The target is a DUF6966 domain-containing protein from Pseudomonadota.

Target sequence: MNLKDIDLTLKRMIELLRGVGGGRVVGWAAALEGVREDFHSDPKYASSKLVSMYGGMGSLSDLVLYSGGQALVVENNEFDMLRSRLYKLVKS

Starting minibinder sequence: MKIKLKGKTASVARDENERQPIRVIFLEDGTVAVKLIDEENGRSDLVVYGFSLESLVENPEIVIEAAEEYGWENVKDDVKEFLKELKKLLQ

This is the structural model for those sequences.
């Protein structure tokens, strides 16, 4: 498991969420920040916690980034790629 | 076909293991976002946005062609059936 790449990927995901802003994404940014901190102390626990966030309806997989009622195409494309990359890094 | 509804999300499984759902997310502006998901690989692609559900039911090729451009295969029948049944369910 490459902890440096995991941290950089989480960092960029959090930056994207905070850049979009709004109450809907703030909770996800905080949750990912908590996971990022957990990777420093307990990578196995952090990995399990992160994988559980991908499952089901209303999960990280359902997140759509939008502002002013319109989906943010560039931001969604990057976030979708980072989310997939993060999963692969953690499951490796 | 079994459509699951939760909050602003509708979901249908494409496979027996329910790991590759199609999802429709209802946005605040009255449009929908359509996602193709592979839960085994943590993949979630936003393939369509900016359309009403009614528009996509009338023109499902919009979703199908976008999904195929993202590399999703064999989506045509699933997309058509899901959109049609979802509209019917919400009446």

All structures and outcomes described here are computed predictions, unverified by measurement.

## Mutant 1: S44K/Y49F

Binder Ser44 hydrogen-bonds to target Ser61 and Arg83, while binder Tyr49 rests against target Ala71 and Val73. Would we be glad or sorry to order S44K/Y49F?

Prediction: Probably sorry, as modelled binding gets worse. No reliable bound arrangement emerges. A long, positive lysine may fit poorly beside target Arg83, though either change could be responsible. The starting design remains the template.

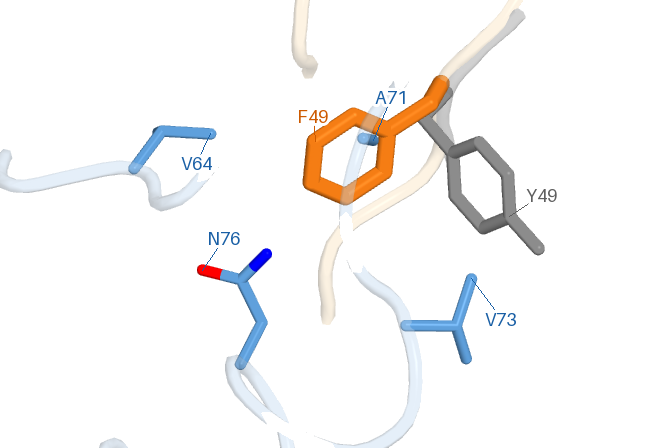
Y49F near target Val64, Ala71, Val73 and Asn76, with the old side chain gray, the new one orange and target residues blue. In every panel, a dashed line is a polar contact in that particular model; the text counts only contacts that most of the models share.

## Mutant 2: K8N/Y70R

Binder Lys8 sits in a loop without lasting target contact, and Tyr70, on the binder's second helix, hydrogen-bonds to target Asn77. True or false: K8N/Y70R weakens binding.

Prediction: False, it is expected to bind more strongly, and both changes enter the template. The new Asn8 makes no lasting contact, and Arg70 only grazes target Asn77. Binder Lys35 gains contact with target Asp62 but loses its salt bridge to Asp80. Binder Ile25 loses contact with target Val64, and binder Glu28 its hydrogen bond to target Tyr66. These contacts do not readily explain the gain.

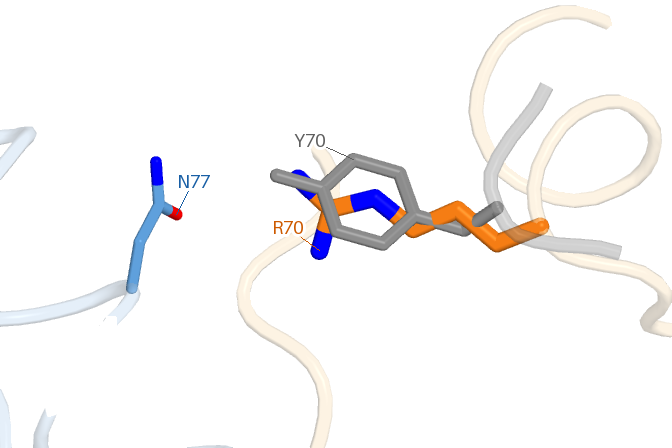
Y70R beside target Asn77.

## Mutant 3: R23G/S44N

Arg23, on the binder's third strand, lies against target Met57 and forms a salt bridge with Asp62. Binder Ser44 hydrogen-bonds to the backbone of target Ser61. Is R23G/S44N neutral for binding?

Prediction: No, it is modelled as highly detrimental, and the template stays. The binder cannot be placed with confidence. Glycine removes the charge that pairs with target Asp62, and asparagine may crowd the serine's site.

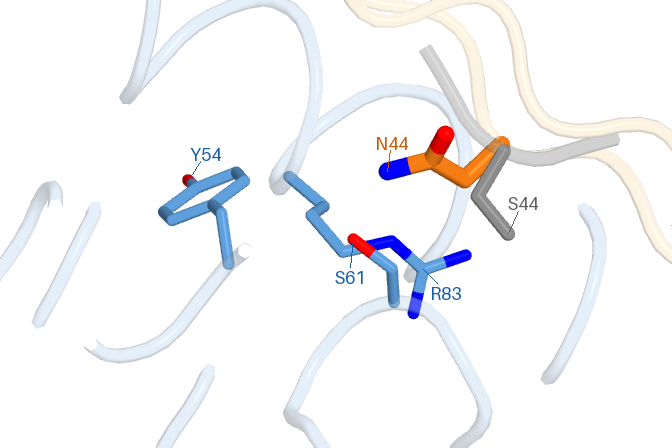
S44N laid onto the earlier design's pose, with target Tyr54, Ser61 and Arg83.

## Mutant 4: T9I/E18S

Thr9, on the binder's second strand, leans on target Met57, while binder loop residue Glu18 has no persistent target partner. How would you characterise the binding outcome of T9I/E18S?

Prediction: Improved computed binding, and both changes carry forward. The new Ile9 touches target Asp62 as well as Met57, while Ser18 stays unengaged. A larger nonpolar side chain plausibly covers the methionine better, although its effect is not isolated.

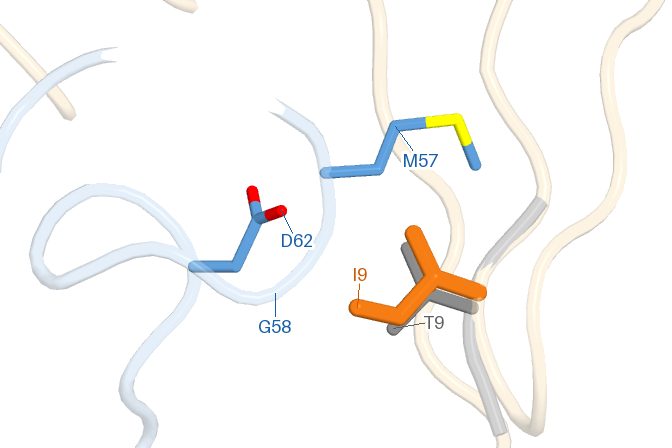
T9I with target Met57, Gly58 and Asp62.

## Mutant 5: V57A/E68K

Val57 and Glu68, on the binder's first and second helices, make no sustained contact with the target. Does V57A/E68K cost us anything in binding?

Prediction: No, predicted binding improves, and this becomes the template. Neither new residue engages the target, so contacts leave the gain unexplained.

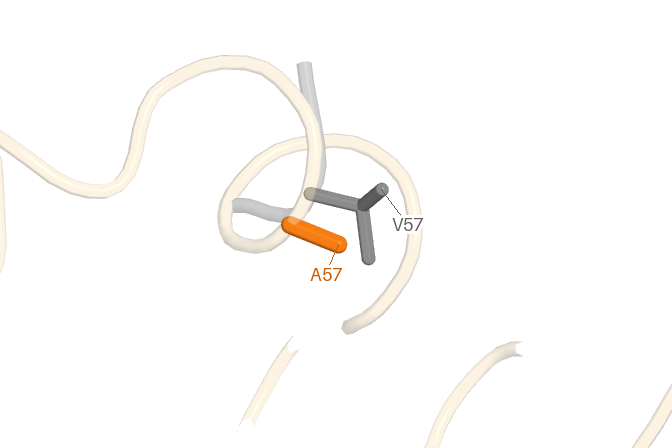
V57A, with no target residue near enough to draw.

## Mutant 6: R23T/S44E

Binder Arg23 pairs with target Asp62 and touches Met57, while binder Ser44 bonds to target Ser61 and, through its own backbone, Arg83. Would we be glad or sorry to order R23T/S44E?

Prediction: Probably sorry, as expected binding gets far worse and the template is kept. No dependable complex emerges. Threonine cannot preserve the salt bridge, and glutamate may be too large for the serine's place, even with positive target Arg83 nearby.

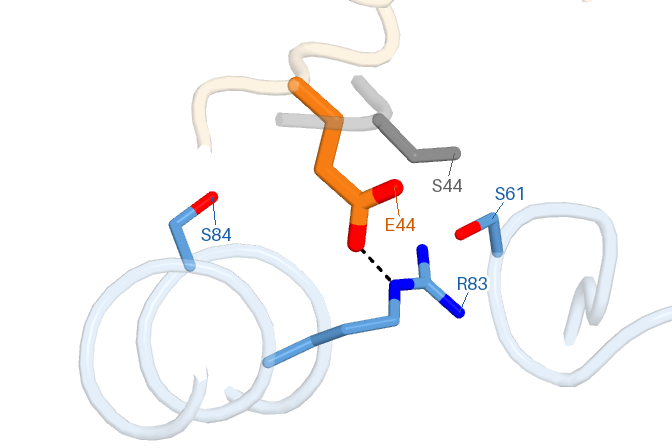
S44E with target Ser61, Arg83 and Ser84.

## Mutant 7: D29T/K35V

Binder loop residue Asp29 brushes target Gly69. Lys35, on the binder's fourth strand, touches target Asp62 and hydrogen-bonds to the backbones of Ser61 and Leu63. True or false: D29T/K35V weakens binding.

Prediction: True, modelled binding becomes much weaker, and neither change is kept. The binder's placement is uncertain. Losing the lysine is the likelier cause, since valine's side chain has neither the reach nor the amino group to bond to backbone oxygens.

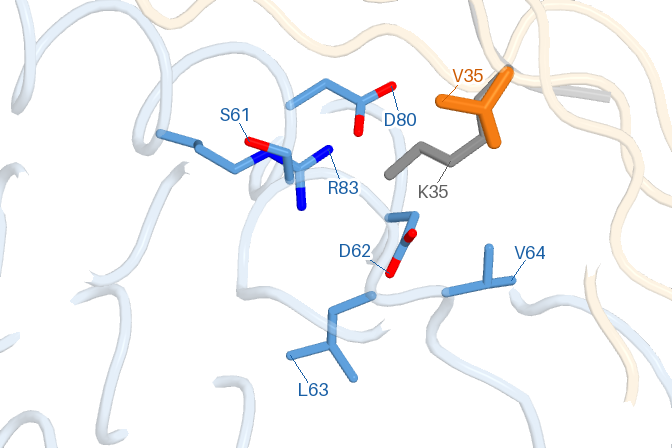
K35V with target Ser61, Asp62, Leu63, Val64, Asp80 and Arg83.

## Mutant 8: L27M/Y49F

Leu27, on the binder's third strand, meets target Tyr66, and Tyr49, on its fifth, meets target Ala71 and Val73. Is L27M/Y49F neutral for binding?

Prediction: No, it is computed to be beneficial, and both changes join the template. Each new residue keeps the same partners. Flexible methionine may settle better against the aromatic ring, and phenylalanine may suit the nonpolar pair. This also points toward S44K as the trouble in mutant 1.

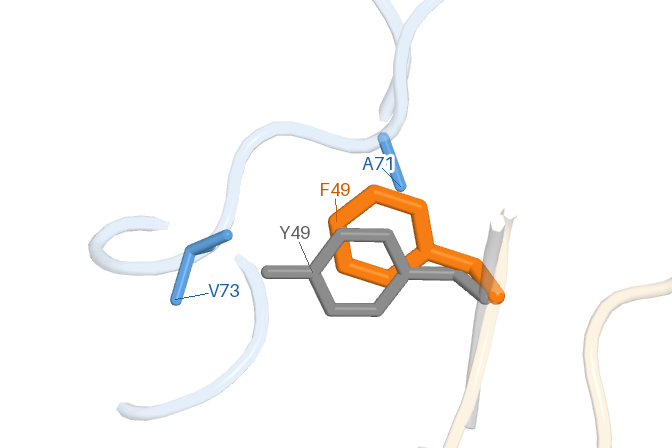
Y49F with target Ala71 and Val73.

## Mutant 9: A10G/E39L

Ala10, on the binder's second strand, skims target Met57, and binder loop residue Glu39 skims target Tyr87. How would you characterise the binding outcome of A10G/E39L?

Prediction: Severely impaired binding is expected, so the template stands. The new Gly10 still skims target Met57, and Leu39 lightly touches target Tyr54, Gly55 and Tyr87. Such faint contacts do not explain the drop, though glycine may loosen the strand.

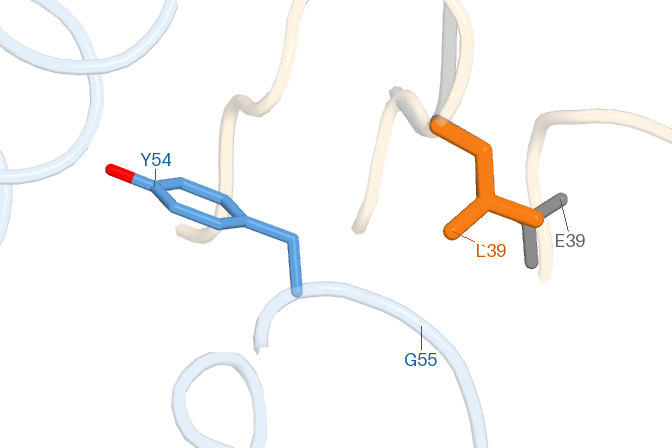
E39L with target Tyr54 and Gly55.

## Mutant 10: K4A/L5R

Lys4 and Leu5, on the binder's first strand, only just reach target Met57. Does K4A/L5R cost us anything in binding?

Prediction: Yes, predicted binding falls, and the changes are dropped. Both replacements remain marginal contacts, while binder Asp29 settles against target Gly69. The interface offers no clear cause, but swapping leucine for a charged residue might disturb the binder's own packing.

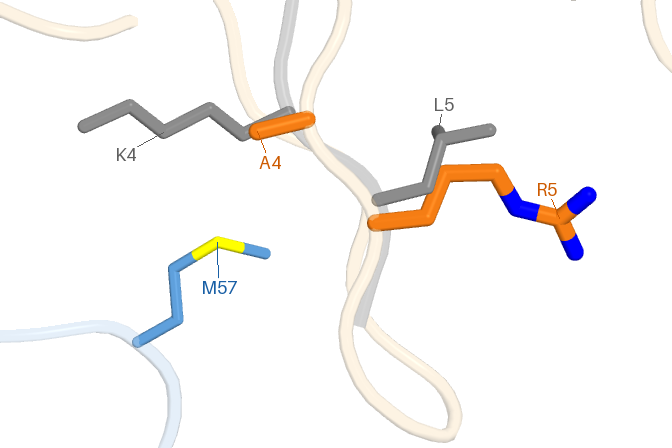
K4A/L5R with target Met57.

## Mutant 11: I9V/R43K

Binder Ile9 sits against target Met57 and Asp62, and Arg43, on the binder's fifth strand, grazes target Ser84. Would we be glad or sorry to order I9V/R43K?

Prediction: Probably sorry, as computed binding gets far worse and the template holds. Both replacements keep their partners, leaving the size of the loss unexplained. Valine, one carbon smaller, may cover target Met57 less well, but R43K could also matter.

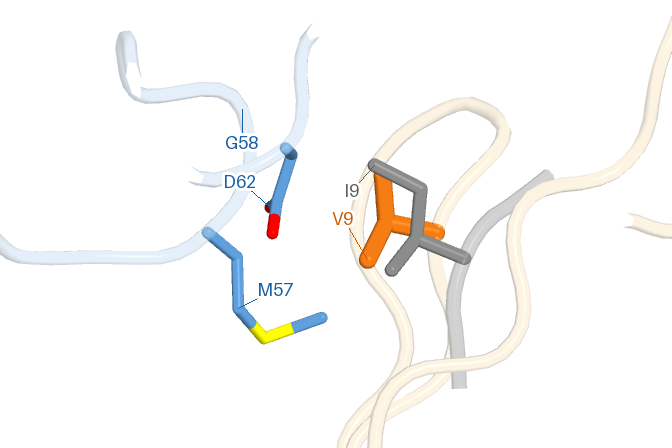
I9V with target Met57, Gly58 and Asp62.

## Mutant 12: I9L/R70L

Binder Ile9 contacts target Met57 and Asp62. In the current template, binder Arg70 hydrogen-bonds to target Asn77 and forms a salt bridge with Asp80. True or false: I9L/R70L weakens binding.

Prediction: True, it is modelled as weaker and is set aside. The new Leu9 keeps both partners and binder Leu46 gains contact with target Val64, but Leu70 has no stable hold on the target. Losing the arginine's polar bonds is a plausible cause, and leucine's different branching at position 9 may contribute.

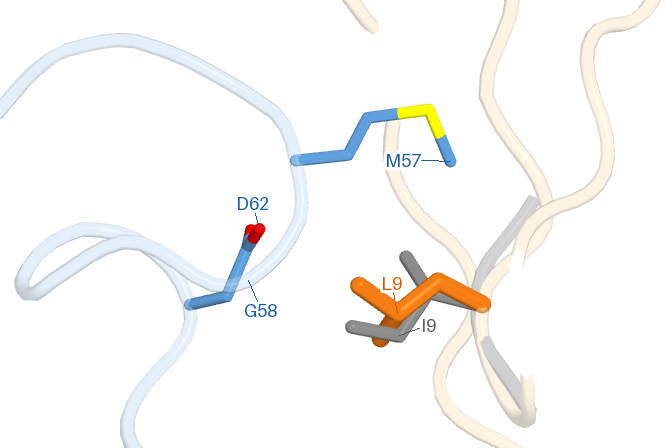
I9L with target Met57, Gly58 and Asp62.

## Mutant 13: M27H/L46I

Binder Met27 rests on target Tyr66. Leu46, on the binder's fifth strand, touches target Asn76 and bonds through its own backbone to target Asp80. Is M27H/L46I neutral for binding?

Prediction: No, it is expected to be detrimental, and the template is unchanged. Those contacts all persist, while binder Ile46 adds target Val64 and binder Phe49 adds target Leu72. Extra contacts need not mean a better fit: histidine's polarity or isoleucine's shape may suit these sites less well.

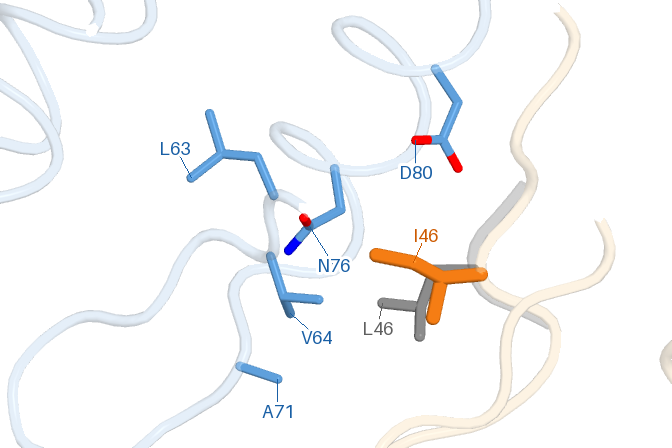
L46I with target Leu63, Val64, Ala71, Asn76 and Asp80.

## Mutant 14: K35E/E39L

Binder Lys35 hydrogen-bonds to the target backbone at Ser61 and Leu63, and binder Glu39 brushes target Tyr87. How would you characterise the binding outcome of K35E/E39L?

Prediction: Greatly impaired modelled binding, so neither change carries forward. No trustworthy bound structure results. Glutamate, like valine, cannot donate the lysine's hydrogen bonds, and it may repel target Asp62 and Asp80. E39L, also present in mutant 9, may share the blame.

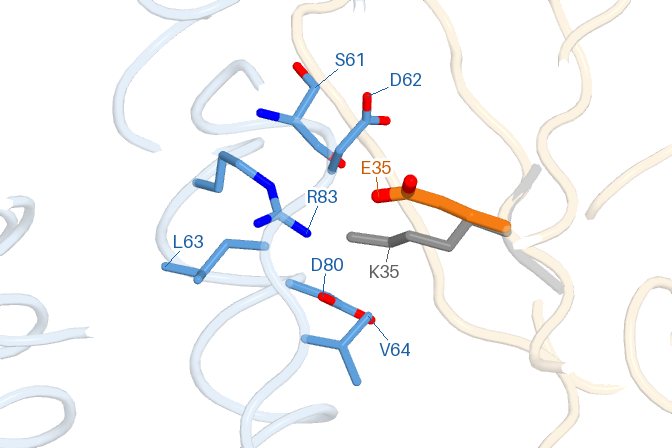
K35E laid onto the earlier design's pose, with target Ser61, Asp62, Leu63, Val64, Asp80 and Arg83.

## Mutant 15: L5K/S44L

Binder Leu5 lightly touches target Met57, while binder Ser44 nestles against target Ser61 and bonds to its backbone. Does L5K/S44L cost us anything in binding?

Prediction: Yes, a large loss is predicted, and the template stays. The binder finds no convincing placement. Leucine lacks serine's hydroxyl and probably crowds the site, while a charge at binder position 5 may again be unfavorable.

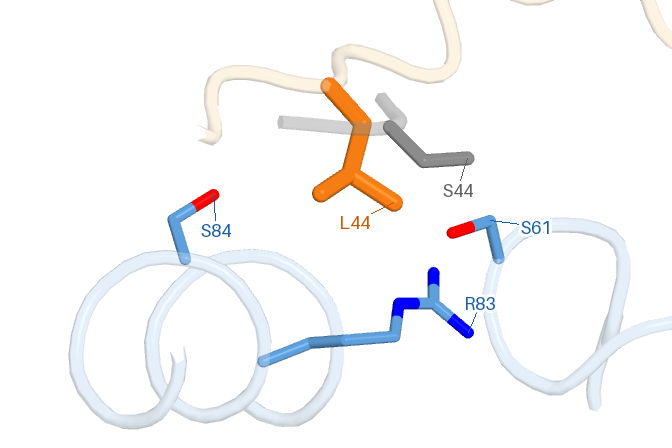
S44L with target Ser61, Arg83 and Ser84.

## Mutant 16: I25R/S44I

Ile25, on the binder's third strand, lies against target Asp62, and binder Ser44 bonds to target Ser61 and Arg83. Would we be glad or sorry to order I25R/S44I?

Prediction: Probably sorry, as expected binding gets far worse and the template is retained. The complex is too uncertain to show whether arginine pairs with target Asp62. Every mutant replacing binder Ser44 loses a reliable placement, suggesting a need for its small size and hydroxyl, although each carries another change too.

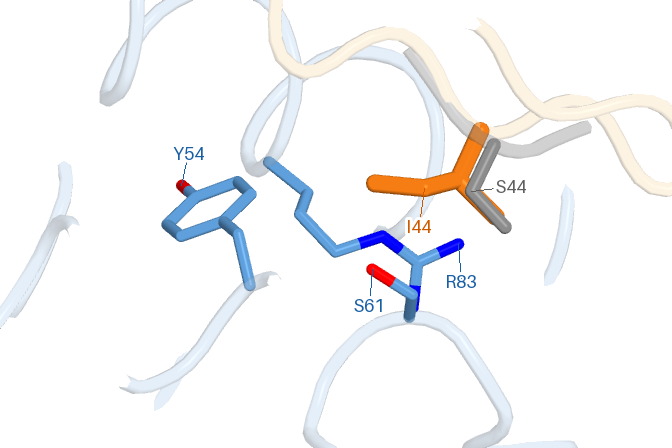
S44I with target Tyr54, Ser61 and Arg83.

## The best design and what the target wants

Mutant 8 is the best overall, carrying K8N/T9I/E18S/L27M/Y49F/V57A/E68K/Y70R. It is predicted to bind far better than the starting design, with a confidently modelled interface.

Final sequence: MKIKLKGNIASVARDENSRQPIRVIFMEDGTVAVKLIDEENGRSDLVVFGFSLESLAENPEIVIEAAKERGWENVKDDVKEFLKELKKLLQ

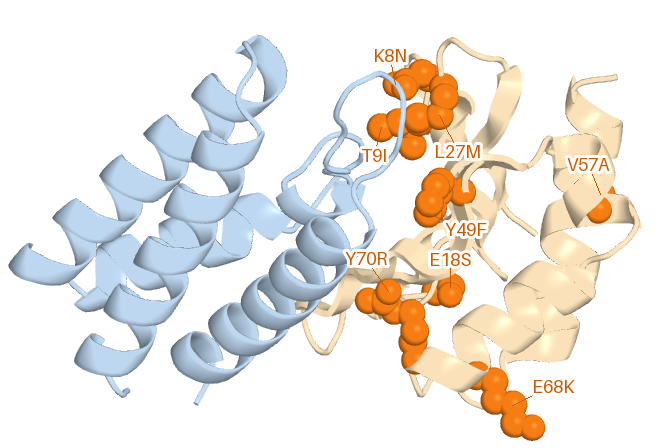
The final complex, with the target pale blue, the binder pale orange and side chains that differ from the start as orange spheres.

The predictions favor a polar center on the binder: a small serine at 44 against target Ser61, a lysine at 35 reaching the backbone of target Ser61 and Leu63, and an arginine at 23 pairing with target Asp62. An arginine at binder position 70 adds bonds to target Asn77 and Asp80.

Around this center, they favor well-fitted nonpolar binder side chains: Ile9 on target Met57, Met27 on target Tyr66, Leu46 on target Asn76, and Phe49 on target Ala71 and Val73. Binder Lys6 and Ser11 also contact target Met57, but are never varied.

They disfavor enlarging binder Ser44, removing the positive side chains at 23, 35 or 70, and putting a charge at 5. Glycine at 10, leucine at 39, histidine at 27 and even conservative swaps at 9, 43 or 46 also appear only in poorer mutants. Because the changes come in pairs, each single-position preference remains an inference.